# Side-chain swaps in a minibinder for a GntR family regulator

The target is a bacterial regulatory protein of the GntR family, from Bacilli.

Target sequence: MFFEFDNETPLYRQIAEQIEEGIFTGVFPAESQVPSTTEISRQFNINPATVLKGMNQLVENGLIEKKRGRGMFVTKMAQDQITTKRQAEFNDHYVETFIKEAQKLKLTKAELIALIERSYDNE

Starting minibinder: SNGNYSRAETRRIFREALARLRELKEVLENGDAEAKAEAKAEIERIGNAVWIAEGGEEVEHDYDNDEMLELAKVFIFWLEKQLAQ

Co-folded model of the target and the binder:
Amino acid sequence: MFFEFDNETPLYRQIAEQIEEGIFTGVFPAESQVPSTTEISRQFNINPATVLKGMNQLVENGLIEKKRGRGMFVTKMAQDQITTKRQAEFNDHYVETFIKEAQKLKLTKAELIALIERSYDNE
Amino acid sequence: SNGNYSRAETRRIFREALARLRELKEVLENGDAEAKAEAKAEIERIGNAVWIAEGGEEVEHDYDNDEMLELAKVFIFWLEKQLAQ
């Protein structure tokens, strides 16, 4: 596996976020095994307690589950849970901000829709 | 760490943890059930002390004896690398 870490966010959170991203994109499919605490700790030279905290966050959120003697596995509904959460976050953080800024510029709804149509296909 | 401890204090904590973890690893390999249960609890406390020295918060270790033994081995390895730097 290949993870990248920075200094701006607590390391345990970055571990959890990168595994979550792998689940979301299908790198870690439903019911498949994810890297263990010990594997991540060894490979990236990270304090095992730091890794364990990140893994425990994923367990608490229902995205992975421990199967004793077998390791950590992606839950059946994990990808759907992440998708639902990210759609809600998209609406709350990005769409709301987009609308507020558009209103400051006095853009009408029709003008906004036209902007979205032009921009959407450029990505 | 996040500023809770100096580098010298952190390294002292790491050296103490390493020495004790080596003893507790042997208990998990060779001890009876009661000794293993006590060793498991102490390994969790040591792991949290090391984590706190790095600016972290306590974390729950929900591990059986075999899993805790593997964790102890990885902790020892990681501490050895930190202290060699």

Every structure and binding effect here is computed, not measured.

## Round 1: Phenylalanine 75 to isoleucine

The first swap, in the binder's third helix, brings a predicted loss of affinity. Phe75 rests against the target's Pro48, whereas the isoleucine version cannot be placed on the target with any confidence. That leaves no new contacts to explain the loss, and the starting design remains the running best.

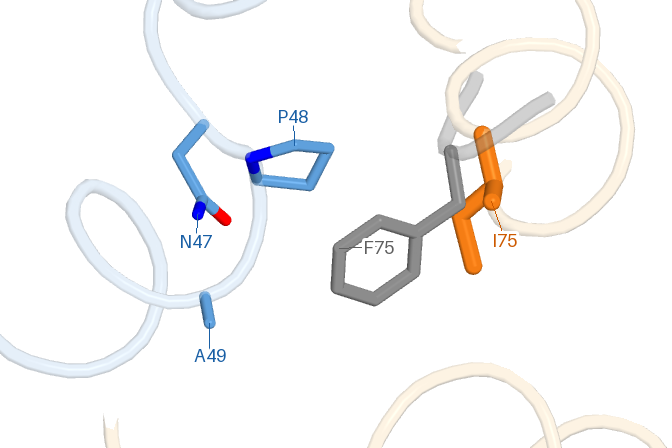
Phenylalanine 75 (gray) to isoleucine (orange), with the target's Asn47, Pro48 and Ala49 in blue. In every panel, a dashed line is a polar contact in that particular model; the discussion ignores those that don't recur across predictions.

## Round 2: Glutamate 60 to asparagine

With this swap, predicted binding is essentially unaffected. Glu60, in the binder's loop between the second and third helices, makes a backbone hydrogen bond to the target's Asn56. Asparagine only grazes that residue, which suggests the bond contributes little on its own. Glu60 stays.

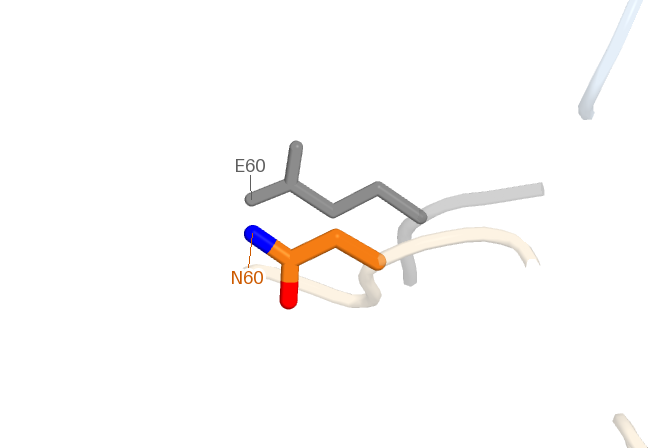
Glutamate 60 to asparagine, with no target residue near enough to draw.

## Round 3: Glutamate 60 to glutamine

Glutamine at the same loop position is a probable wash. It removes the negative charge and preserves the backbone hydrogen bond to the target's Asn56. Backbone bonds need no particular side chain, which may be why this position is so forgiving. The running best is unchanged.

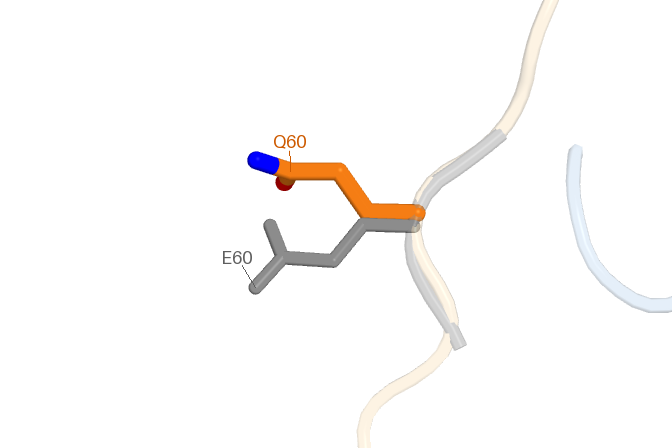
Glutamate 60 to glutamine, with no target residue in close range.

## Round 4: Phenylalanine 77 to glutamate

The predicted outcome here is a gain of affinity. On the binder's third helix, Phe77 hardly reaches the target's Arg42, while glutamate forms a salt bridge with it. The likely benefit is that an underused hydrophobic ring gives way to a charge that complements its neighbor. Glu77 joins the running best.

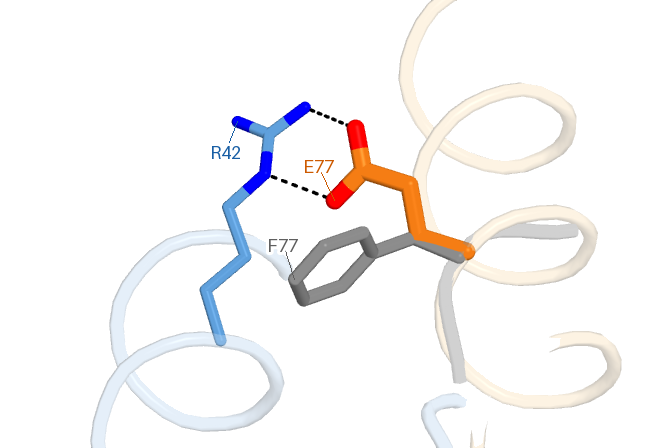
Phenylalanine 77 to glutamate, beside the target's Arg42.

## Round 5: Tyrosine 63 to glutamate

Under this loop swap, modelled binding holds steady. The binder's Tyr63 hydrogen-bonds to the target's Thr37 and leans on its Leu52. Glutamate gives up the bond but still touches Leu52, so neither the ring nor its hydroxyl appears essential. The swap is not carried forward.

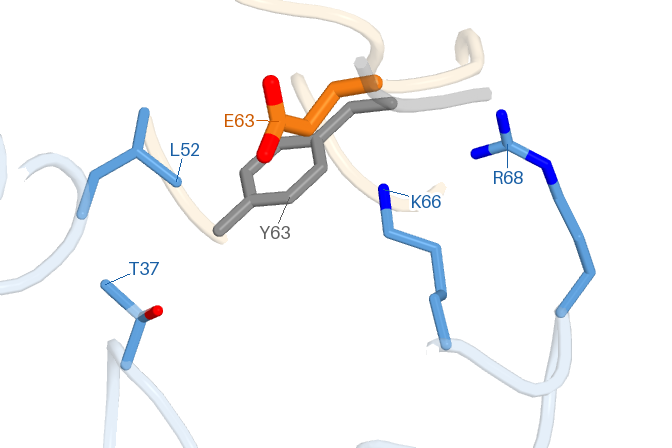
Tyrosine 63 to glutamate, with the target's Thr37, Leu52, Lys66 and Arg68.

## Round 6: Aspartate 62 to glutamate

Lengthening this loop residue is a probable impairment. The binder's Asp62 makes a backbone hydrogen bond to the target's Lys66 and a salt bridge with its Arg68. Glutamate loses both and merely brushes the target's Leu52 and Asn56.

Elsewhere, binder Val59 leaves Leu52 and binder Glu70 meets target Thr38. Since the charge is unchanged, the extra methylene plausibly upsets how the loop sits. Asp62 stays.

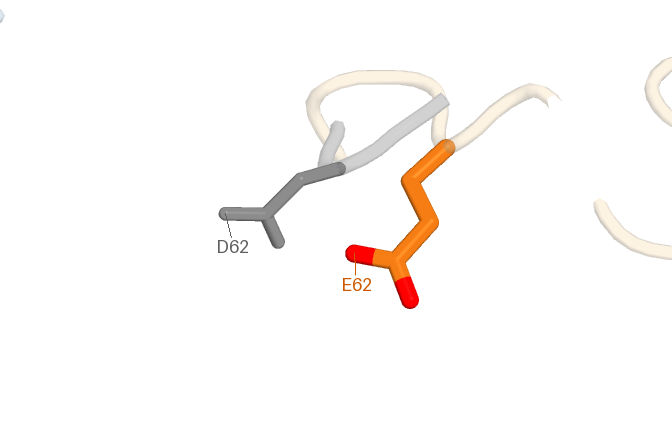
Aspartate 62 to glutamate, with the old binder overlaid on the new pose and no target residue close enough to show.

## Round 7: Tryptophan 51 to valine

This swap in the second helix yields a predicted gain of affinity. The binder's Trp51 lies across the target's Ala49, Thr50 and Lys53, while valine only skims Asn47, Ala49 and Thr50.

The new contacts appear nearby: binder Glu54 settles against target Asn47, and target Lys53 gains packing from binder Glu57 and a backbone hydrogen bond from binder Glu58. The bulky indole may have been holding these neighbors off the surface. Val51 joins Glu77 in the running best.

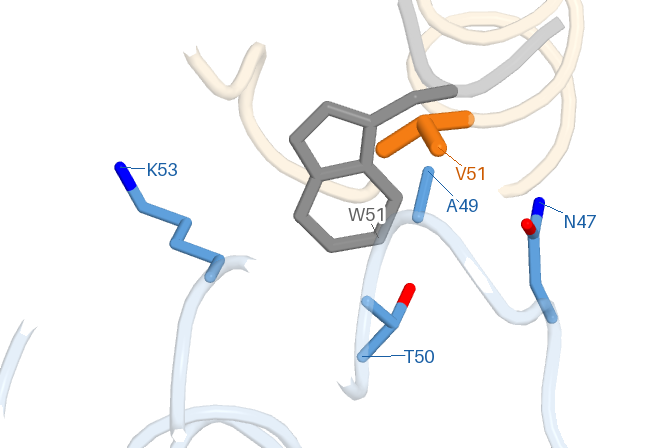
Tryptophan 51 to valine, facing the target's Asn47, Ala49, Thr50 and Lys53.

## Round 8: Glutamate 54 to aspartate

With a shorter acid on the second helix, predicted binding is about the same. Aspartate keeps the hydrogen bond to the target's Asn47, and binder Val51 takes over packing against that residue. The binder's Leu71 and Phe75 lose contact with target Pro48 and Asn47, respectively, and its Trp78 loses a hydrogen bond to target Asn45, at no evident net cost. Glu54 is retained.

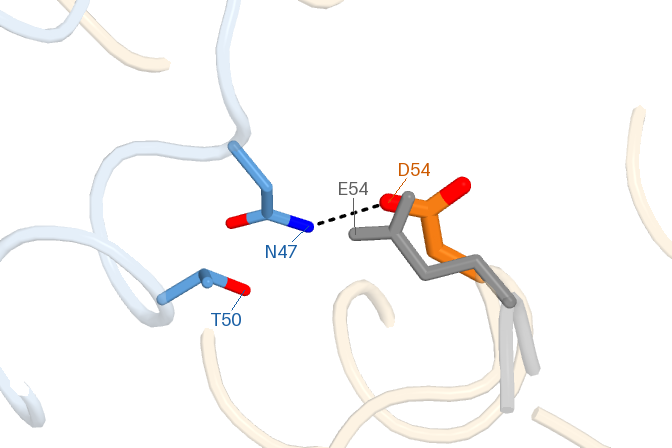
Glutamate 54 to aspartate, near the target's Asn47 and Thr50.

## Round 9: Valine 74 to serine

This third-helix swap probably makes no difference. The binder's Val74 touches the target's Thr38, Arg42 and Pro48, and serine keeps all but Arg42. The salt bridge from binder Glu70 to Arg42 also goes, as does the contact from binder Leu71 to Pro48. A small polar residue seems acceptable here, but Val74 stays.

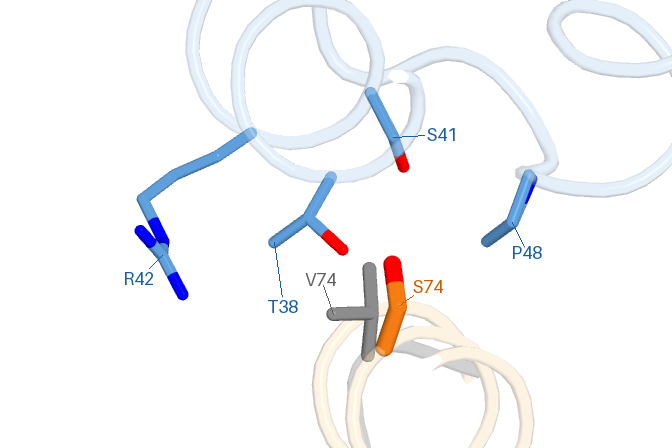
Valine 74 to serine, among the target's Thr38, Ser41, Arg42 and Pro48.

## Round 10: Phenylalanine 75 to alanine

The prediction for this swap is a gain of affinity. In the running best, Phe75 presses on the target's Asn47 and Pro48. Alanine scarcely reaches Pro48, and binder Glu70 loses its salt bridge to target Arg42, so the contacts do not explain the gain.

Isoleucine fares worse here in round 1, though in a different background. One possibility is that alanine, which favors helices, suits the third helix better than a large ring or a beta-branched side chain. Ala75 is carried forward with Val51 and Glu77.

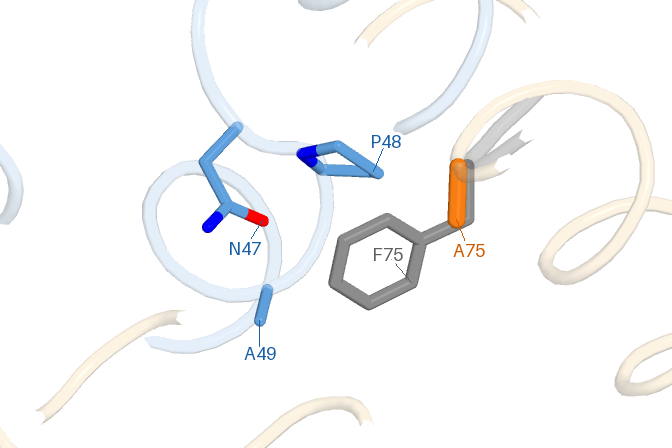
Phenylalanine 75 to alanine, opposite the target's Asn47, Pro48 and Ala49.

## Round 11: Valine 51 to leucine

Under this swap, computed binding is effectively unchanged. The binder's Val51 now sits against the target's Ala49, and leucine extends that contact to Thr50. Binder Glu70 regains its salt bridge to target Arg42, but binder Glu57 comes away from target Tyr12 and Lys53. The changes may cancel, and Val51 remains.

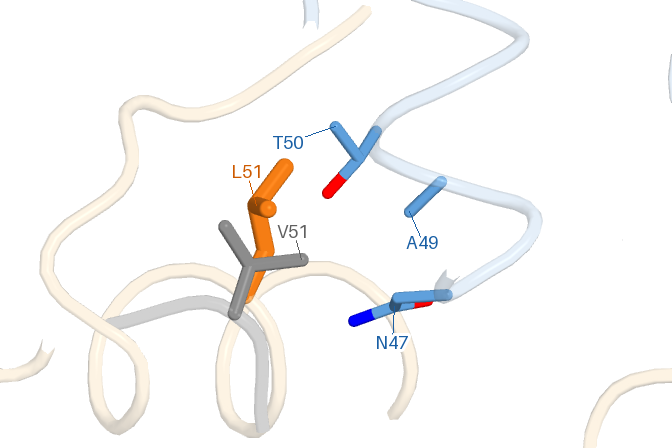
Valine 51 to leucine, alongside the target's Asn47, Ala49 and Thr50.

## Round 12: Glutamate 58 to tyrosine

An aromatic ring at this loop position is a likely wash. Either residue makes a backbone hydrogen bond to the target's Lys53, suggesting that the main chain does the work. Binder Glu70 pairs with target Arg42, while binder Glu54 and Glu57 lose their packing against target Asn47 and Tyr12, respectively. The running best keeps Glu58.

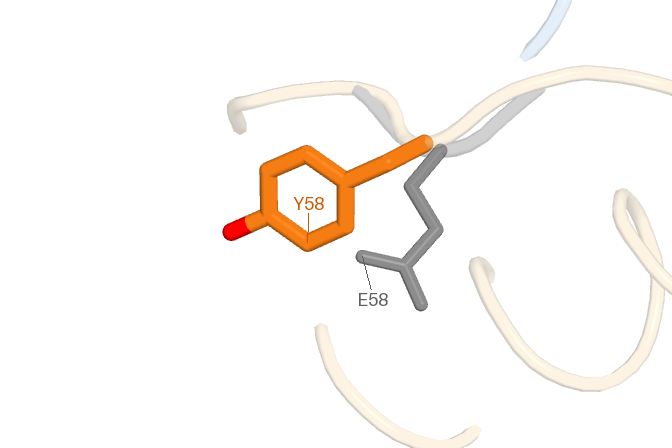
Glutamate 58 to tyrosine, with no target residue near enough to appear.

## Round 13: Glycine 47 to arginine

The computed result of this second-helix swap is a loss of affinity. The binder's Gly47 makes only glancing contact with the target's Ala49. Arginine rests against that alanine, but binder Leu71 parts from target Pro48. A long, charged side chain may crowd this small nonpolar patch, so the added contact need not help. Gly47 stays.

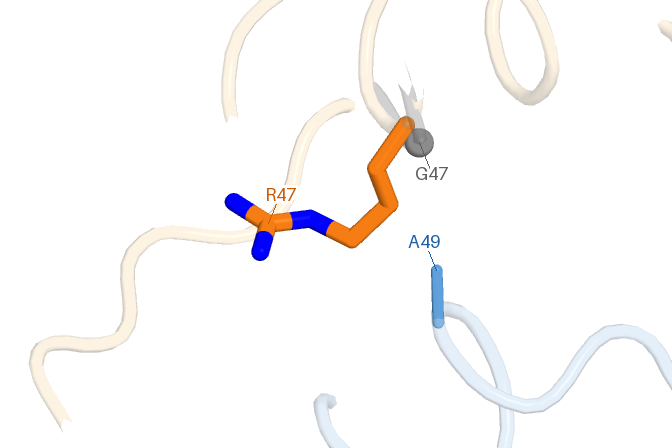
Glycine 47 to arginine, next to the target's Ala49.

## Round 14: Valine 50 to histidine

With histidine here on the second helix, predicted binding stays level. It lies against the target's Asn47, which valine only grazes. Binder Glu54 moves its hydrogen bond and packing from Asn47 to target Thr50, binder Val51 reaches target Lys53, and binder Glu57 leaves target Tyr12. This looks like an even exchange of partners, and Val50 is kept.

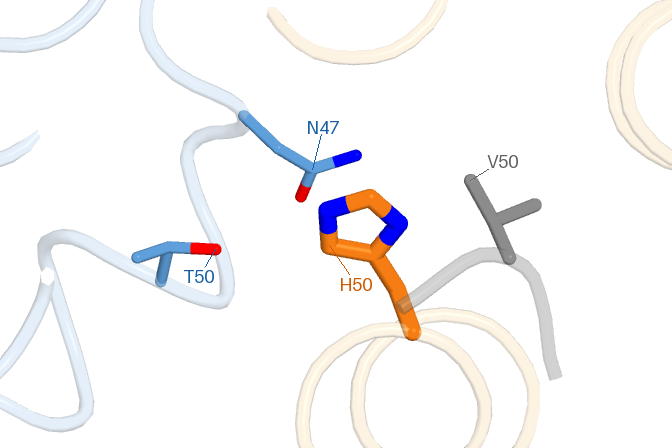
Valine 50 to histidine, near the target's Asn47 and Thr50.

## Round 15: Glutamate 67 to tryptophan

This third-helix swap is predicted to impair binding severely. The binder's Glu67 forms a salt bridge with the target's Lys66. Tryptophan lies against Lys66 and target Met72, but offers no opposing charge.

The loop's contacts shift too. Binder Val59 and His61 leave target Leu52, and binder Glu57 leaves target Lys53. New contacts from the binder's Tyr63, Asp64 and Leu71 to the target's Asn56, Lys66 and Leu52, respectively, apparently cannot compensate, even though Asp64 supplies a replacement salt bridge. Glu67 stays.

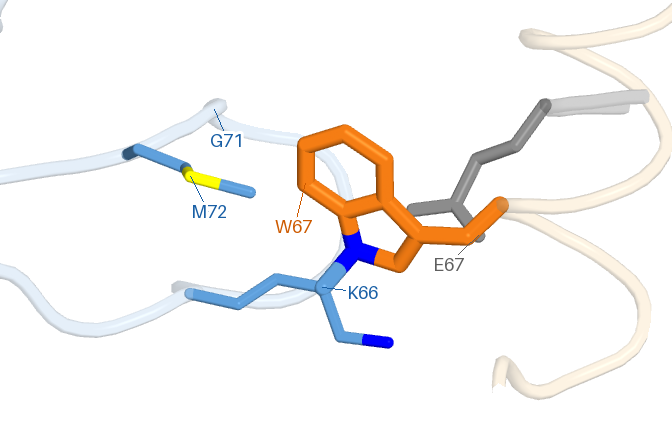
Glutamate 67 to tryptophan, with the target's Lys66, Gly71 and Met72.

## Round 16: Valine 51 to histidine

The predicted outcome is no real change in affinity. Histidine keeps valine's contact with the target's Ala49 and adds packing and a hydrogen bond to Thr50. Binder Glu57 gains a salt bridge to target Lys53 but leaves Tyr12. Binder Glu58 loses its backbone bond to Lys53, and binder Val59 slips off Ala49. Gains and losses seem to balance, and Val51 remains.

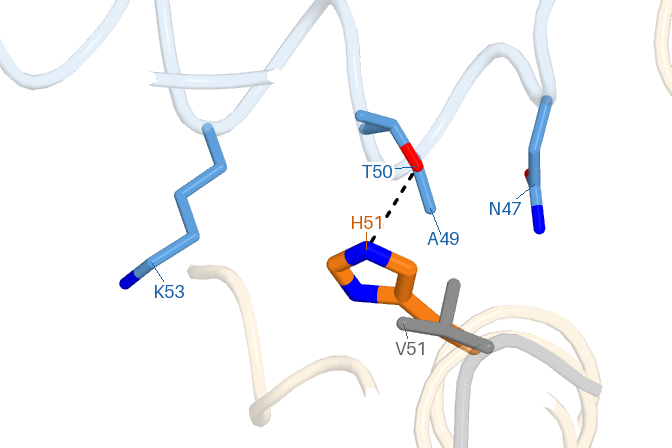
Valine 51 to histidine, facing the target's Asn47, Ala49, Thr50 and Lys53.

## Round 17: Tryptophan 78 to leucine

Under this third-helix swap, predicted binding is far worse. The binder's Trp78 spans the target's Asn45, Ile46, Asn47 and Pro48, and hydrogen-bonds to the backbone of Asn45. With leucine, no reliable bound arrangement emerges. Leucine has neither the indole's broad face nor its hydrogen-bond donor, and either could matter. Trp78 is retained.

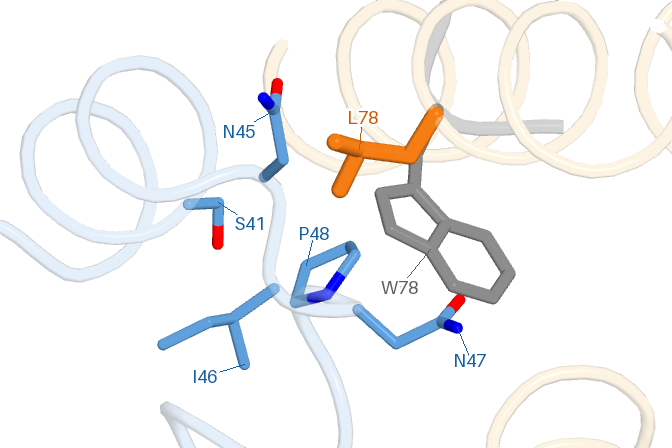
Tryptophan 78 to leucine, with the target's Ser41, Asn45, Ile46, Asn47 and Pro48.

## What this target wants from a binder

The best design overall combines phenylalanine 77 to glutamate, tryptophan 51 to valine and phenylalanine 75 to alanine. Its predicted binding is far better than that of the starting design, and its interface is modelled with confidence.

Final minibinder: SNGNYSRAETRRIFREALARLRELKEVLENGDAEAKAEAKAEIERIGNAVVIAEGGEEVEHDYDNDEMLELAKVAIEWLEKQLAQ

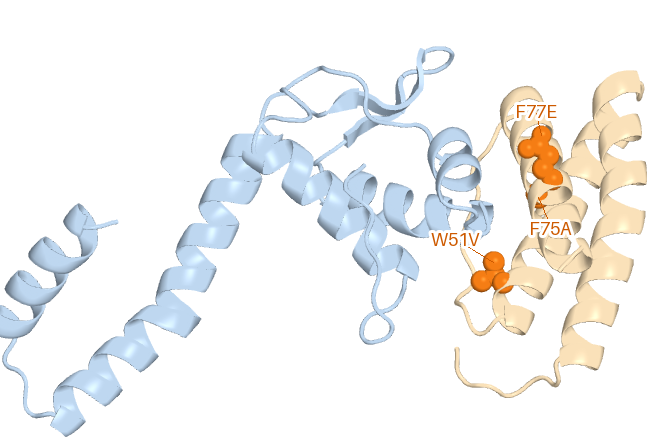
The final complex, with the target in pale blue, the binder in pale orange and side chains that differ from the start as orange spheres.

The predictions favor a tryptophan at binder position 78, covering the target from Asn45 to Pro48. They also favor acids facing the target's basic residues, with Glu67 opposite Lys66 and Glu77 opposite Arg42. In the binder's loop, which runs over the target's Leu52 and Lys53, length matters as well: position 62 prefers aspartate to glutamate.

Near the target's Pro48 and Ala49, less bulk tends to do better. The favored binder residues are alanine at 75, glycine over arginine at 47, and something smaller than tryptophan at 51, where valine, leucine and histidine fare alike. Positions 50, 54, 58, 60, 63 and 74 tolerate the swaps tried without benefiting from them.

Above all, the predictions argue against trading the binder's Trp78 for leucine or its Glu67 for a bulky aromatic, and against adding a contact at one position without checking what its neighbors lose.